# Nanobody variants against a Bacteroidota nuclear pore complex subunit

The starting design is a 113-residue nanobody (VHH) with no reliably predicted placement on its target. That target is a Bacteroidota protein annotated as a nuclear pore complex subunit, and the sequence may cover just one domain. Structures and binding changes here are all predictions, not measurements.

Target sequence: MKELKIESTPRTPFLHFDPNTGRLEMKGRSTPDNALGFFKKLFEWLAEYKLYPNKETALHIQLEYFNTSSSKCLFDIFKTLIELNGEKSKVSVVWYYNGEDDDMKETGDDYKSMINLPFTMVNTAEE

Starting nanobody: QVQLQESGGGLVQAGGSLRLSCAASGNSFYLYFMGWYRQAPGKEREFVAAILLRGRTDYADSVKGRFTISRDNAKNTVYLQMNSLKPEDTAVYYCASGGGDYWGQGTQVTVSS

Here is the predicted structure of the unmutated complex.
């Protein structure tokens, strides 16, 4: 299957999902008017990827901000990754935050506490 | 498993207020994202309001400024305070978790003119 690569806009994040490495990357801001419309390709890609996933899958998330409708989509992404995690693929999450941004740090801590996957917090200010 | 139970619906005159409650239990992952939807006769179910675990909220444009969603995490209960009610707010109101993975049975709100 092909990688998913979508360039960022002022209202939508960069996406790069590589099936050959299992590296799934989301970076930027997510404030689309139609979050479901923007994330549709991502969910279609994930549905196919789950059939024959890489042995290891890592989601790298570095969001500066996301609105509530994007939060629903992010929740569904995490749900999909929890379902994927098993014998076919070992799944993990890496959450990047700016140490000066308490909101993104707190949001990551919440997801870490709720999601039963390896979940690493990375402060980008520390390099 | 998640269980959701709504209460607080009823008949109210236009301009009045009601407070809906949703008692939730079960898998905490699905309780992270909670919300209210409504369905009027002959219409599709529509989004009303959502609230995240830490209290961040979102509202449909049609209810902004009139409805307030809140939650009490110690009780696992989500509330919808509905003020300045209009006849077009008449619908069955549903509590939802996980953005629609689990639904309550619904509670009827009827606003008379």
């Amino acid at each position: 299957m092909k990688e998913l690569k979508i360039e960022s806009t002022p209202r939508t994040p960069f996406l790069h999902f590589d099936p050959n490495t299992g590296r799934l990357e989301m970076k930027g801001r997510s404030t689309p008017d139609n979050a479901l419309g923007f994330f549709k390709k991502l969910f279609e890609w994930l549905a196919e990827y789950k059939l024959y996933p890489n042995k290891e899958t890592a989601l790298h998330i570095q969001l500066e901000y996301f609105n509530t409708s994007s939060s629903k989509c992010l929740f569904d992404i995490f749900k999909t990754l929890i379902e994927l995690n098993g014998e076919k693929s070992k799944v993990s999450v890496v959450w990047y935050y700016n140490g000066e941004d308490d909101d993104m740090k707190e949001t990551g801590d919440d997801y870490k506490s709720m999601i039963n996957l390896p979940f690493t917090m990375v402060n980008t200010a520390e390099e | 498993q998640v269980q959701l139970q709504e209460s607080g619906g009823g008949l109210v005159q236009a301009g009045g207020s009601l407070r809906l409650s949703c008692a939730a239990s079960g898998n905490s992952f699905y309780l992270y994202f909670m919300g209210w939807y409504r369905q009027a006769p002959g219409k599709e179910r529509e989004f009303v309001a959502a609230i995240l675990l830490r209290g961040r909220t979102d509202y449909a444009d049609s209810v902004k400024g009139r409805f307030t969603i809140s939650r009490d995490n110690a009780k696992n209960t989500v509330y919808l305070q509905m003020n300045s009610l209009k006849p077009e707010d008449t619908a069955v109101y549903y509590c939802a978790s996980g953005g629609g993975d689990y639904w309550g049975q619904g509670t009827q709100v009827t606003v008379s003119s």

Residues are numbered sequentially along each chain, without an antibody numbering scheme. Each variant is made from the running best and compared with it.

## 1. Y32Q/F33S

Y32Q/F33S, in CDR1, lowers predicted affinity. Two neighbouring aromatic side chains become smaller, polar ones, which offer less surface to bury. Neither design has a dependable pose, so the loss cannot be traced to particular contacts.

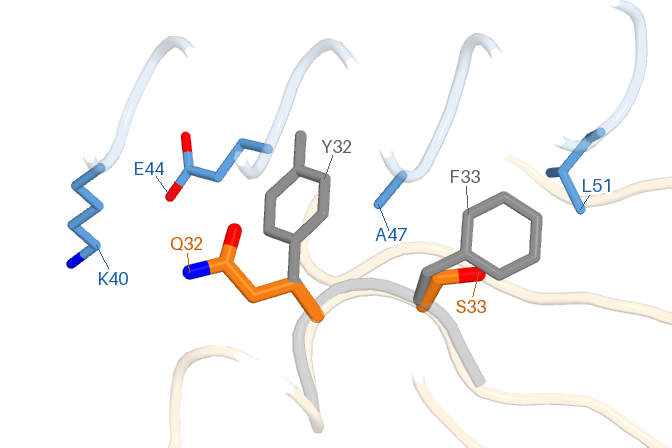
Y32Q/F33S, with the old binder laid onto the new pose, showing old side chains in gray, new ones in orange and target Lys40, Glu44, Ala47 and Leu51 in blue. Only one of the repeated predictions is pictured each time, with dashes for its possible hydrogen bonds; the text counts only contacts that most of the models share.

## 2. F29H/R54S

With F29H/R54S, the modelled interaction gets weaker. CDR1 trades a hydrophobic ring for a more polar one, and CDR2 gives up a long, positive side chain. The placement stays uncertain and neither substitution can be singled out. The starting design remains the running best.

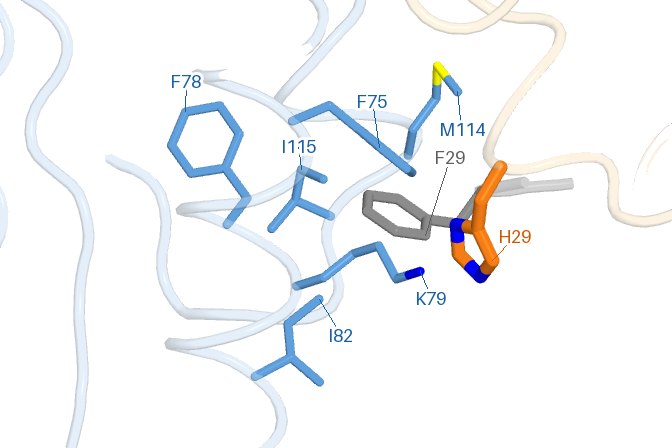
F29H with target Phe75, Phe78, Lys79, Ile82, Met114 and Ile115.

## 3. S28R

S28R, in CDR1, brings a predicted gain and becomes the running best. The nanobody now has a credible pose, in which Arg28 lies against target Met114. Arginine's long hydrocarbon stem can cover a methionine in a way that serine cannot, which may help settle the loop.

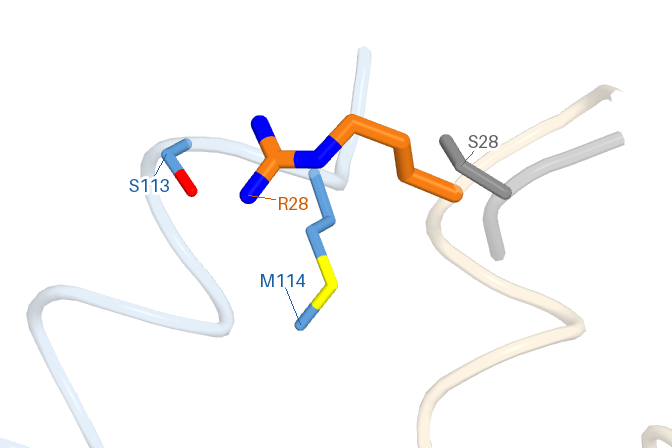
S28R with target Ser113 and Met114.

## 4. F29L/G99A

F29L/G99A is predicted to be harmful. In the running best, binder Phe29 nestles among target Phe75, Phe78, Lys79, Ile82, Tyr111 and Ile115, while Gly99 in CDR3 only grazes target Lys72. The variant no longer has a trustworthy pose. Leucine may fill that largely hydrophobic pocket less well than a ring, though the paired change leaves the cause open.

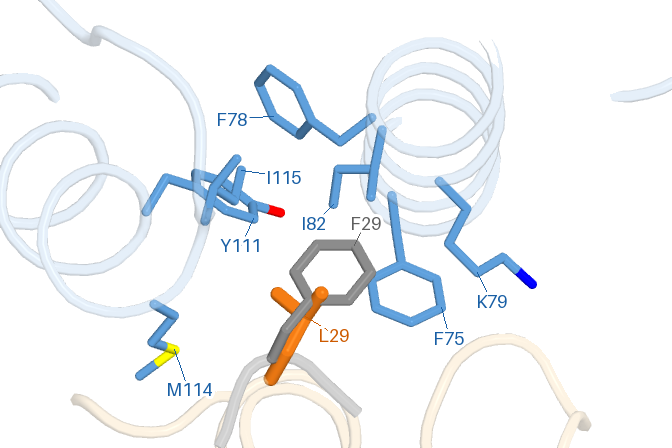
F29L with target Phe75, Phe78, Lys79, Ile82, Tyr111, Met114 and Ile115.

## 5. G99L

Predicted affinity is much higher with G99L, which joins S28R in the running best. Where glycine brushed target Lys72, leucine rests on both Lys72 and Phe75, probably burying the lysine's stem and part of the ring.

The surrounding contacts rearrange too. Binder Tyr32 and Phe33 meet target Phe75 as binder Tyr30 leaves it. Binder Leu52 eases away from target Ser71, and binder Arg56 loses a hydrogen bond to the backbone of target Phe66.

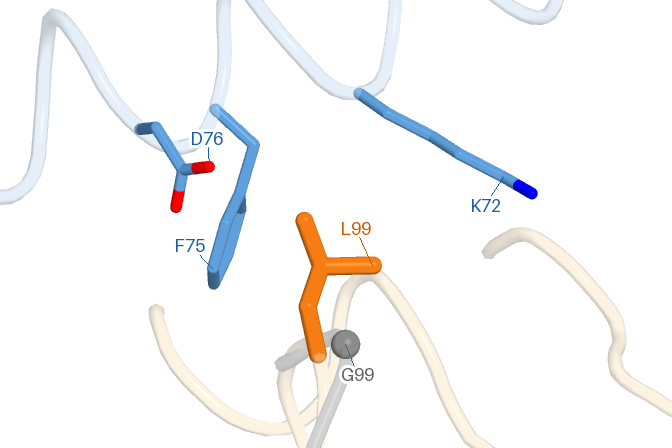
G99L with target Lys72, Phe75 and Asp76.

## 6. F33W/L52D

F33W/L52D strengthens the modelled interaction, and both substitutions are carried forward. In CDR1, Trp33 keeps phenylalanine's contacts with target Ser71, Lys72 and Phe75 and extends to Thr68. In CDR2, Asp52 only skims target Ser71, as leucine did. Binder Arg56 also settles against target Phe66, and binder Asp101 against target Lys79.

The larger ring's reach along the helix is a plausible explanation, but neither substitution is tested alone.

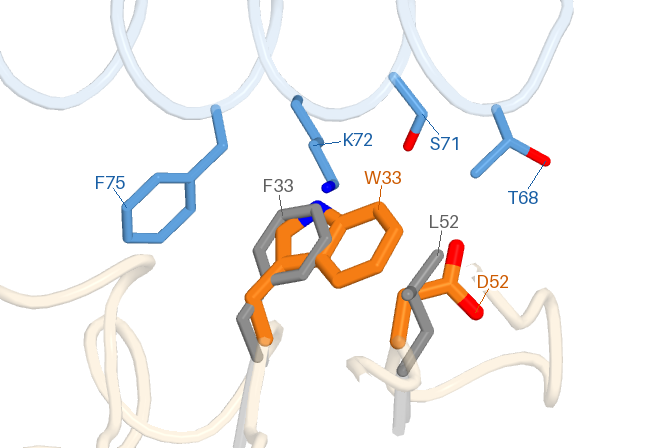
F33W/L52D with target Thr68, Ser71, Lys72 and Phe75.

## 7. L53I

L53I, in CDR2, gives a predicted loss. Both isomers lie against target Asp110 and Met114, so the contacts do not explain the difference. Isoleucine branches closer to the backbone, which may suit this loop less well.

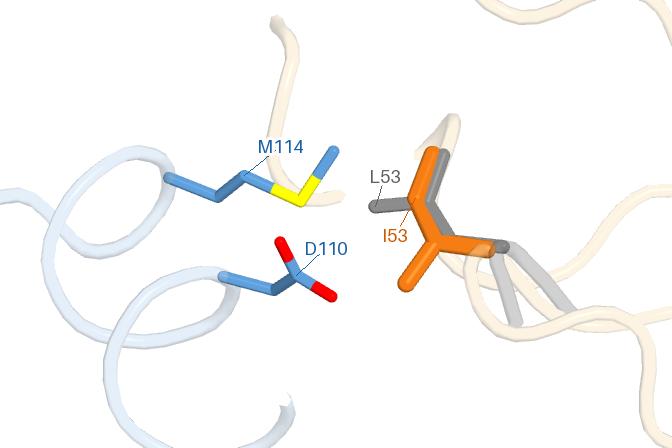
L53I with target Asp110 and Met114.

## 8. R28G

R28G makes the modelled interaction weaker. By this stage, binder Arg28 both covers target Met114 and hydrogen-bonds to the backbone of target Ser113. Glycine loses the bond and keeps only a faint contact with Met114. Binder Trp33 also leaves target Thr68, while binder Asp58 moves against target Lys72. Together with S28R, this suggests that a long side chain is useful here.

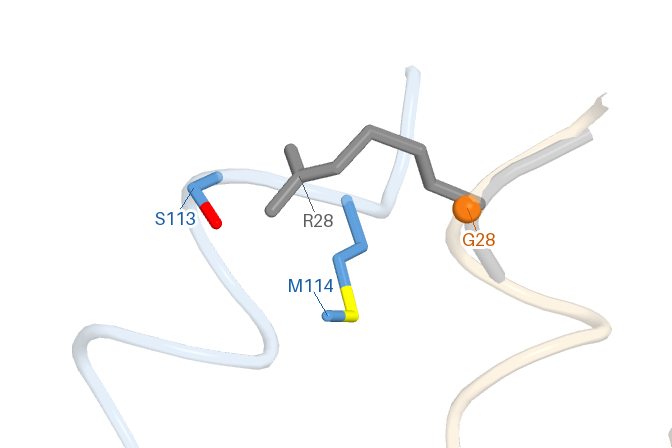
R28G with target Ser113 and Met114.

## 9. A50P

Predicted affinity is lower for A50P, at the start of CDR2. Alanine has no consistent contact with the target, and proline adds only a glancing one with target Lys72. Meanwhile, binder Asp101 stops resting on target Lys79. The cost may be indirect, since proline restricts the backbone and removes an amide hydrogen.

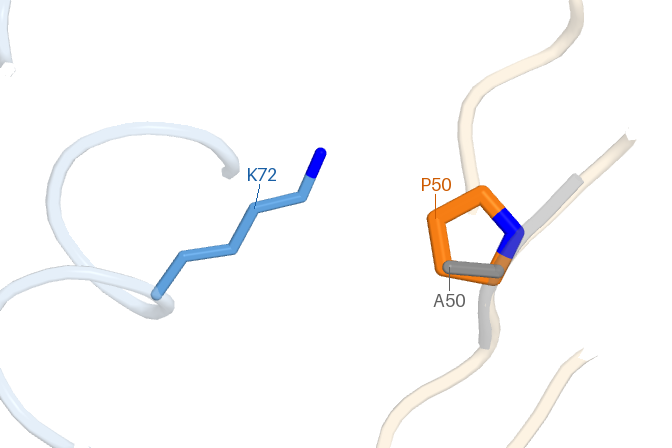
A50P with target Lys72.

## 10. G98F/L99M

G98F/L99M, in CDR3, produces a large predicted loss. Beforehand, binder Gly98 just reaches target Phe75, and Leu99 covers target Lys72 and Phe75. Afterwards, the nanobody cannot be placed with confidence. There may be no room for a ring at position 98, or flexible methionine may fit worse than leucine, and this variant cannot separate the two.

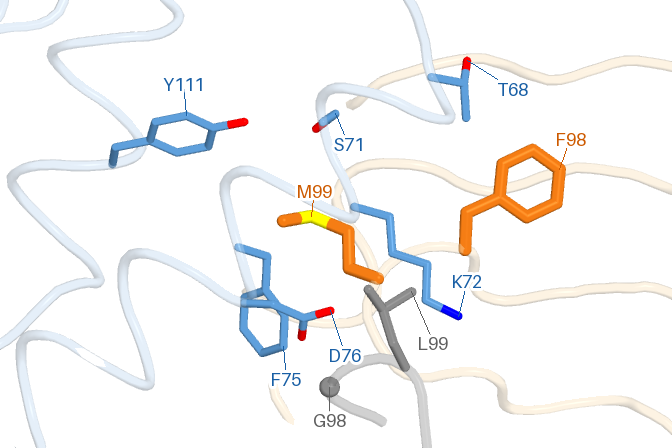
G98F/L99M with target Thr68, Ser71, Lys72, Phe75, Asp76 and Tyr111.

## 11. F29T

With F29T, predicted affinity is far lower. Of the target residues around the Phe29 ring, threonine retains only Phe75, and it picks up Met114 as the pose shifts. Binder Arg28 loses its hold on target Ser113 and Met114.

Binder Tyr30 now hydrogen-bonds to target Lys79 instead of lying against it, and binder Tyr32 contacts and hydrogen-bonds to target Asp110. These new polar interactions apparently cannot make up for vacating the hydrophobic pocket.

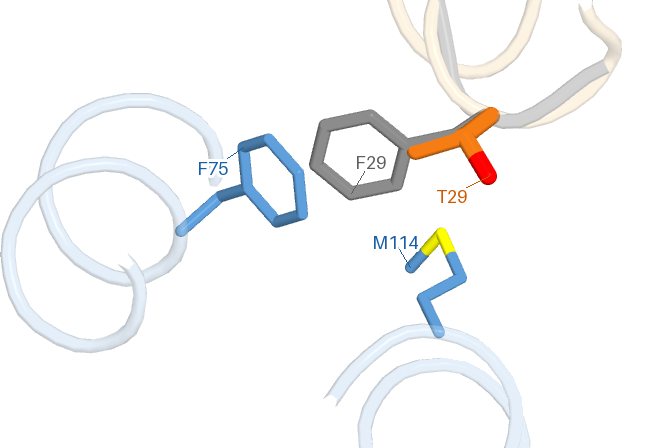
F29T with target Phe75 and Met114, the old binder laid onto the new pose.

## 12. R28P/Y32G

The CDR1 pair R28P/Y32G is predicted to be harmful. Pro28 still meets target Met114 but cannot donate arginine's hydrogen bond to the Ser113 backbone. Tyr32 spanned target Phe75, Tyr111 and Met114, whereas glycine scarcely reaches Met114. Binder Phe29 also loses target Tyr111, although binder Tyr30 gains target Phe75. Both substitutions remove interactions, so either could contribute.

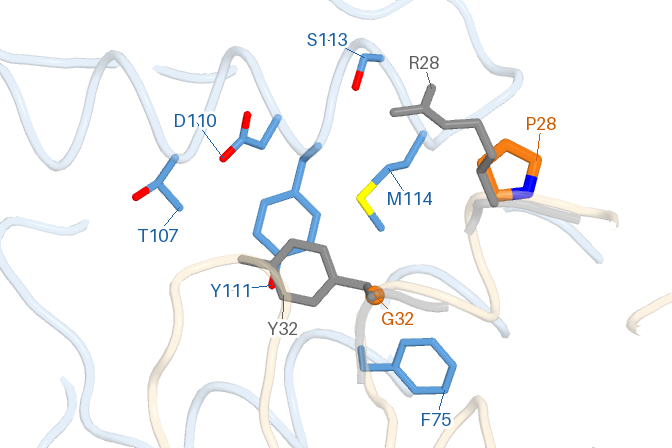
R28P/Y32G with target Phe75, Thr107, Asp110, Tyr111, Ser113 and Met114.

## 13. R54Y

The modelled interaction weakens with R54Y, in CDR2. Arginine lies along target Glu106 and forms salt bridges with it and Asp110. Tyrosine contacts target Glu106 and Thr107 and hydrogen-bonds to Asp110 and the Glu106 backbone, but it is uncharged. This acidic patch seems to prefer a positive partner.

Other losses may add to the cost: binder Arg28, Tyr32 and Leu53 let go of target Ser113, Phe75 and Met114, respectively. New contacts from binder Tyr30 to target Phe75 and from binder Asp58 to target Lys72 do not rescue the variant.

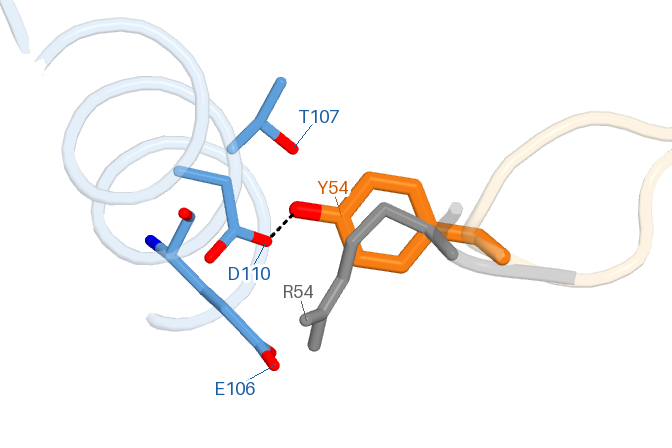
R54Y with target Glu106, Thr107 and Asp110.

## 14. D58Q

D58Q, in CDR2, leads to much lower predicted affinity. The aspartate's salt bridge with target Lys72 becomes a neutral hydrogen bond, and binder Asp101 no longer lies against target Lys79. Since glutamine still reaches Lys72, the missing negative charge is the likely cause.

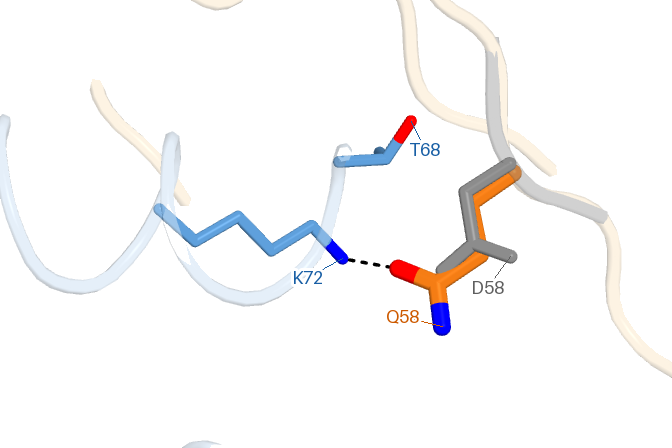
D58Q with target Thr68 and Lys72.

## 15. F29A

F29A is predicted to be very harmful. Like threonine, alanine touches only target Phe75 and Met114, leaving most of the pocket unattended. Binder Arg28 again loses target Ser113 and Met114. Binder Tyr32 trades target Phe75 for contact and a hydrogen bond with Asp110, and binder Arg56 gains a hydrogen bond to target Thr107. Because nonpolar alanine also does poorly, lost bulk probably matters more than threonine's polarity.

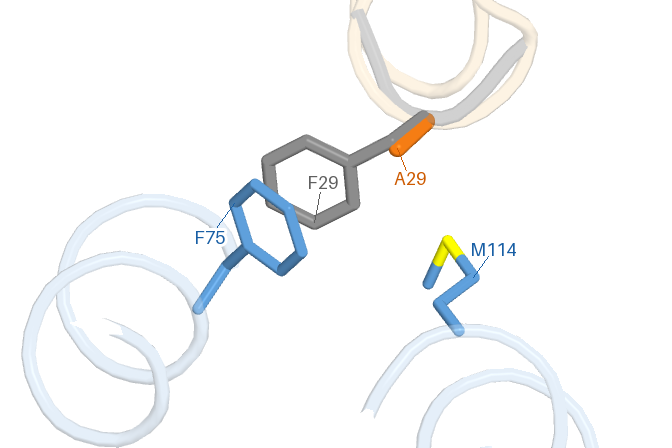
F29A with target Phe75 and Met114, the old binder laid onto the new pose.

## 16. F29W/D58S

For F29W/D58S, the modelled interaction gets far weaker. The variant enlarges the ring that occupied the target's pocket and removes the charge paired with target Lys72, and no reliable pose remains. Tryptophan may be too large, but neutralising position 58 was already costly in D58Q, so the ring's own effect is unknown.

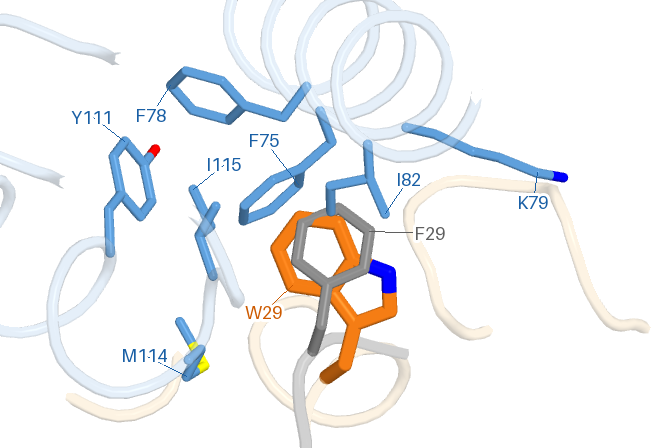
F29W with target Phe75, Phe78, Lys79, Ile82, Tyr111, Met114 and Ile115.

## The resulting design

The best design overall is variant 6, carrying S28R/F33W/L52D/G99L. Its predicted affinity is much higher than that of the starting design, and its interface is modelled with confidence.

Final sequence: QVQLQESGGGLVQAGGSLRLSCAASGNRFYLYWMGWYRQAPGKEREFVAAIDLRGRTDYADSVKGRFTISRDNAKNTVYLQMNSLKPEDTAVYYCASGLGDYWGQGTQVTVSS

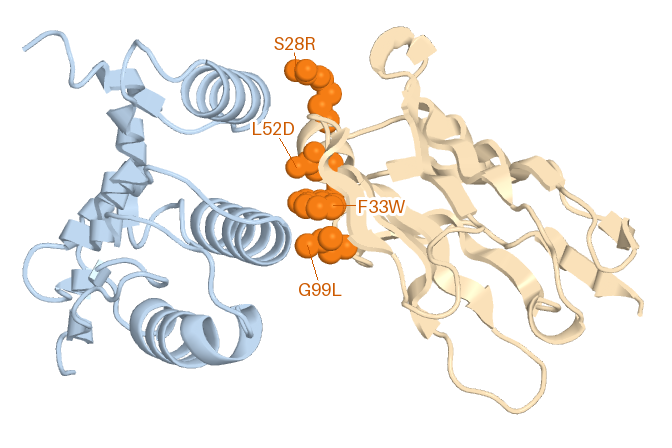
The whole final complex, with the target in pale blue, the binder in pale orange and side chains that differ from the start as orange spheres.

## What this target wants from a binder

The predictions favor a binder that covers a mostly helical face, with a hydrophobic centre and matched charges around it. Binder Phe29 appears to be the anchor, in the pocket formed by target Phe75, Phe78, Lys79, Ile82, Tyr111 and Ile115. The binder's aromatic Tyr32 and Trp33 and aliphatic Leu99 gather around target Phe75. Target Met114 suits the long stem of binder Arg28, which also bonds to the target's Ser113 backbone, and the leucine at binder position 53.

Around this centre, the models favor a positive binder residue at 54, facing target Glu106 and Asp110, and a negative one at 58, facing target Lys72. Binder Asp101 adds a salt bridge to target Lys79, while binder Tyr30 and Arg56 rest on target Lys79 and Phe66, respectively. None of these three is substituted in any variant.

The predictions argue most strongly against shrinking binder Phe29, neutralising Asp58 or combining Phe98 with Met99. They also disfavor glycine at 28, proline at 50, isoleucine at 53 and tyrosine at 54. In these models, extra hydrogen bonds do not compensate for a lost salt bridge or an emptied hydrophobic pocket.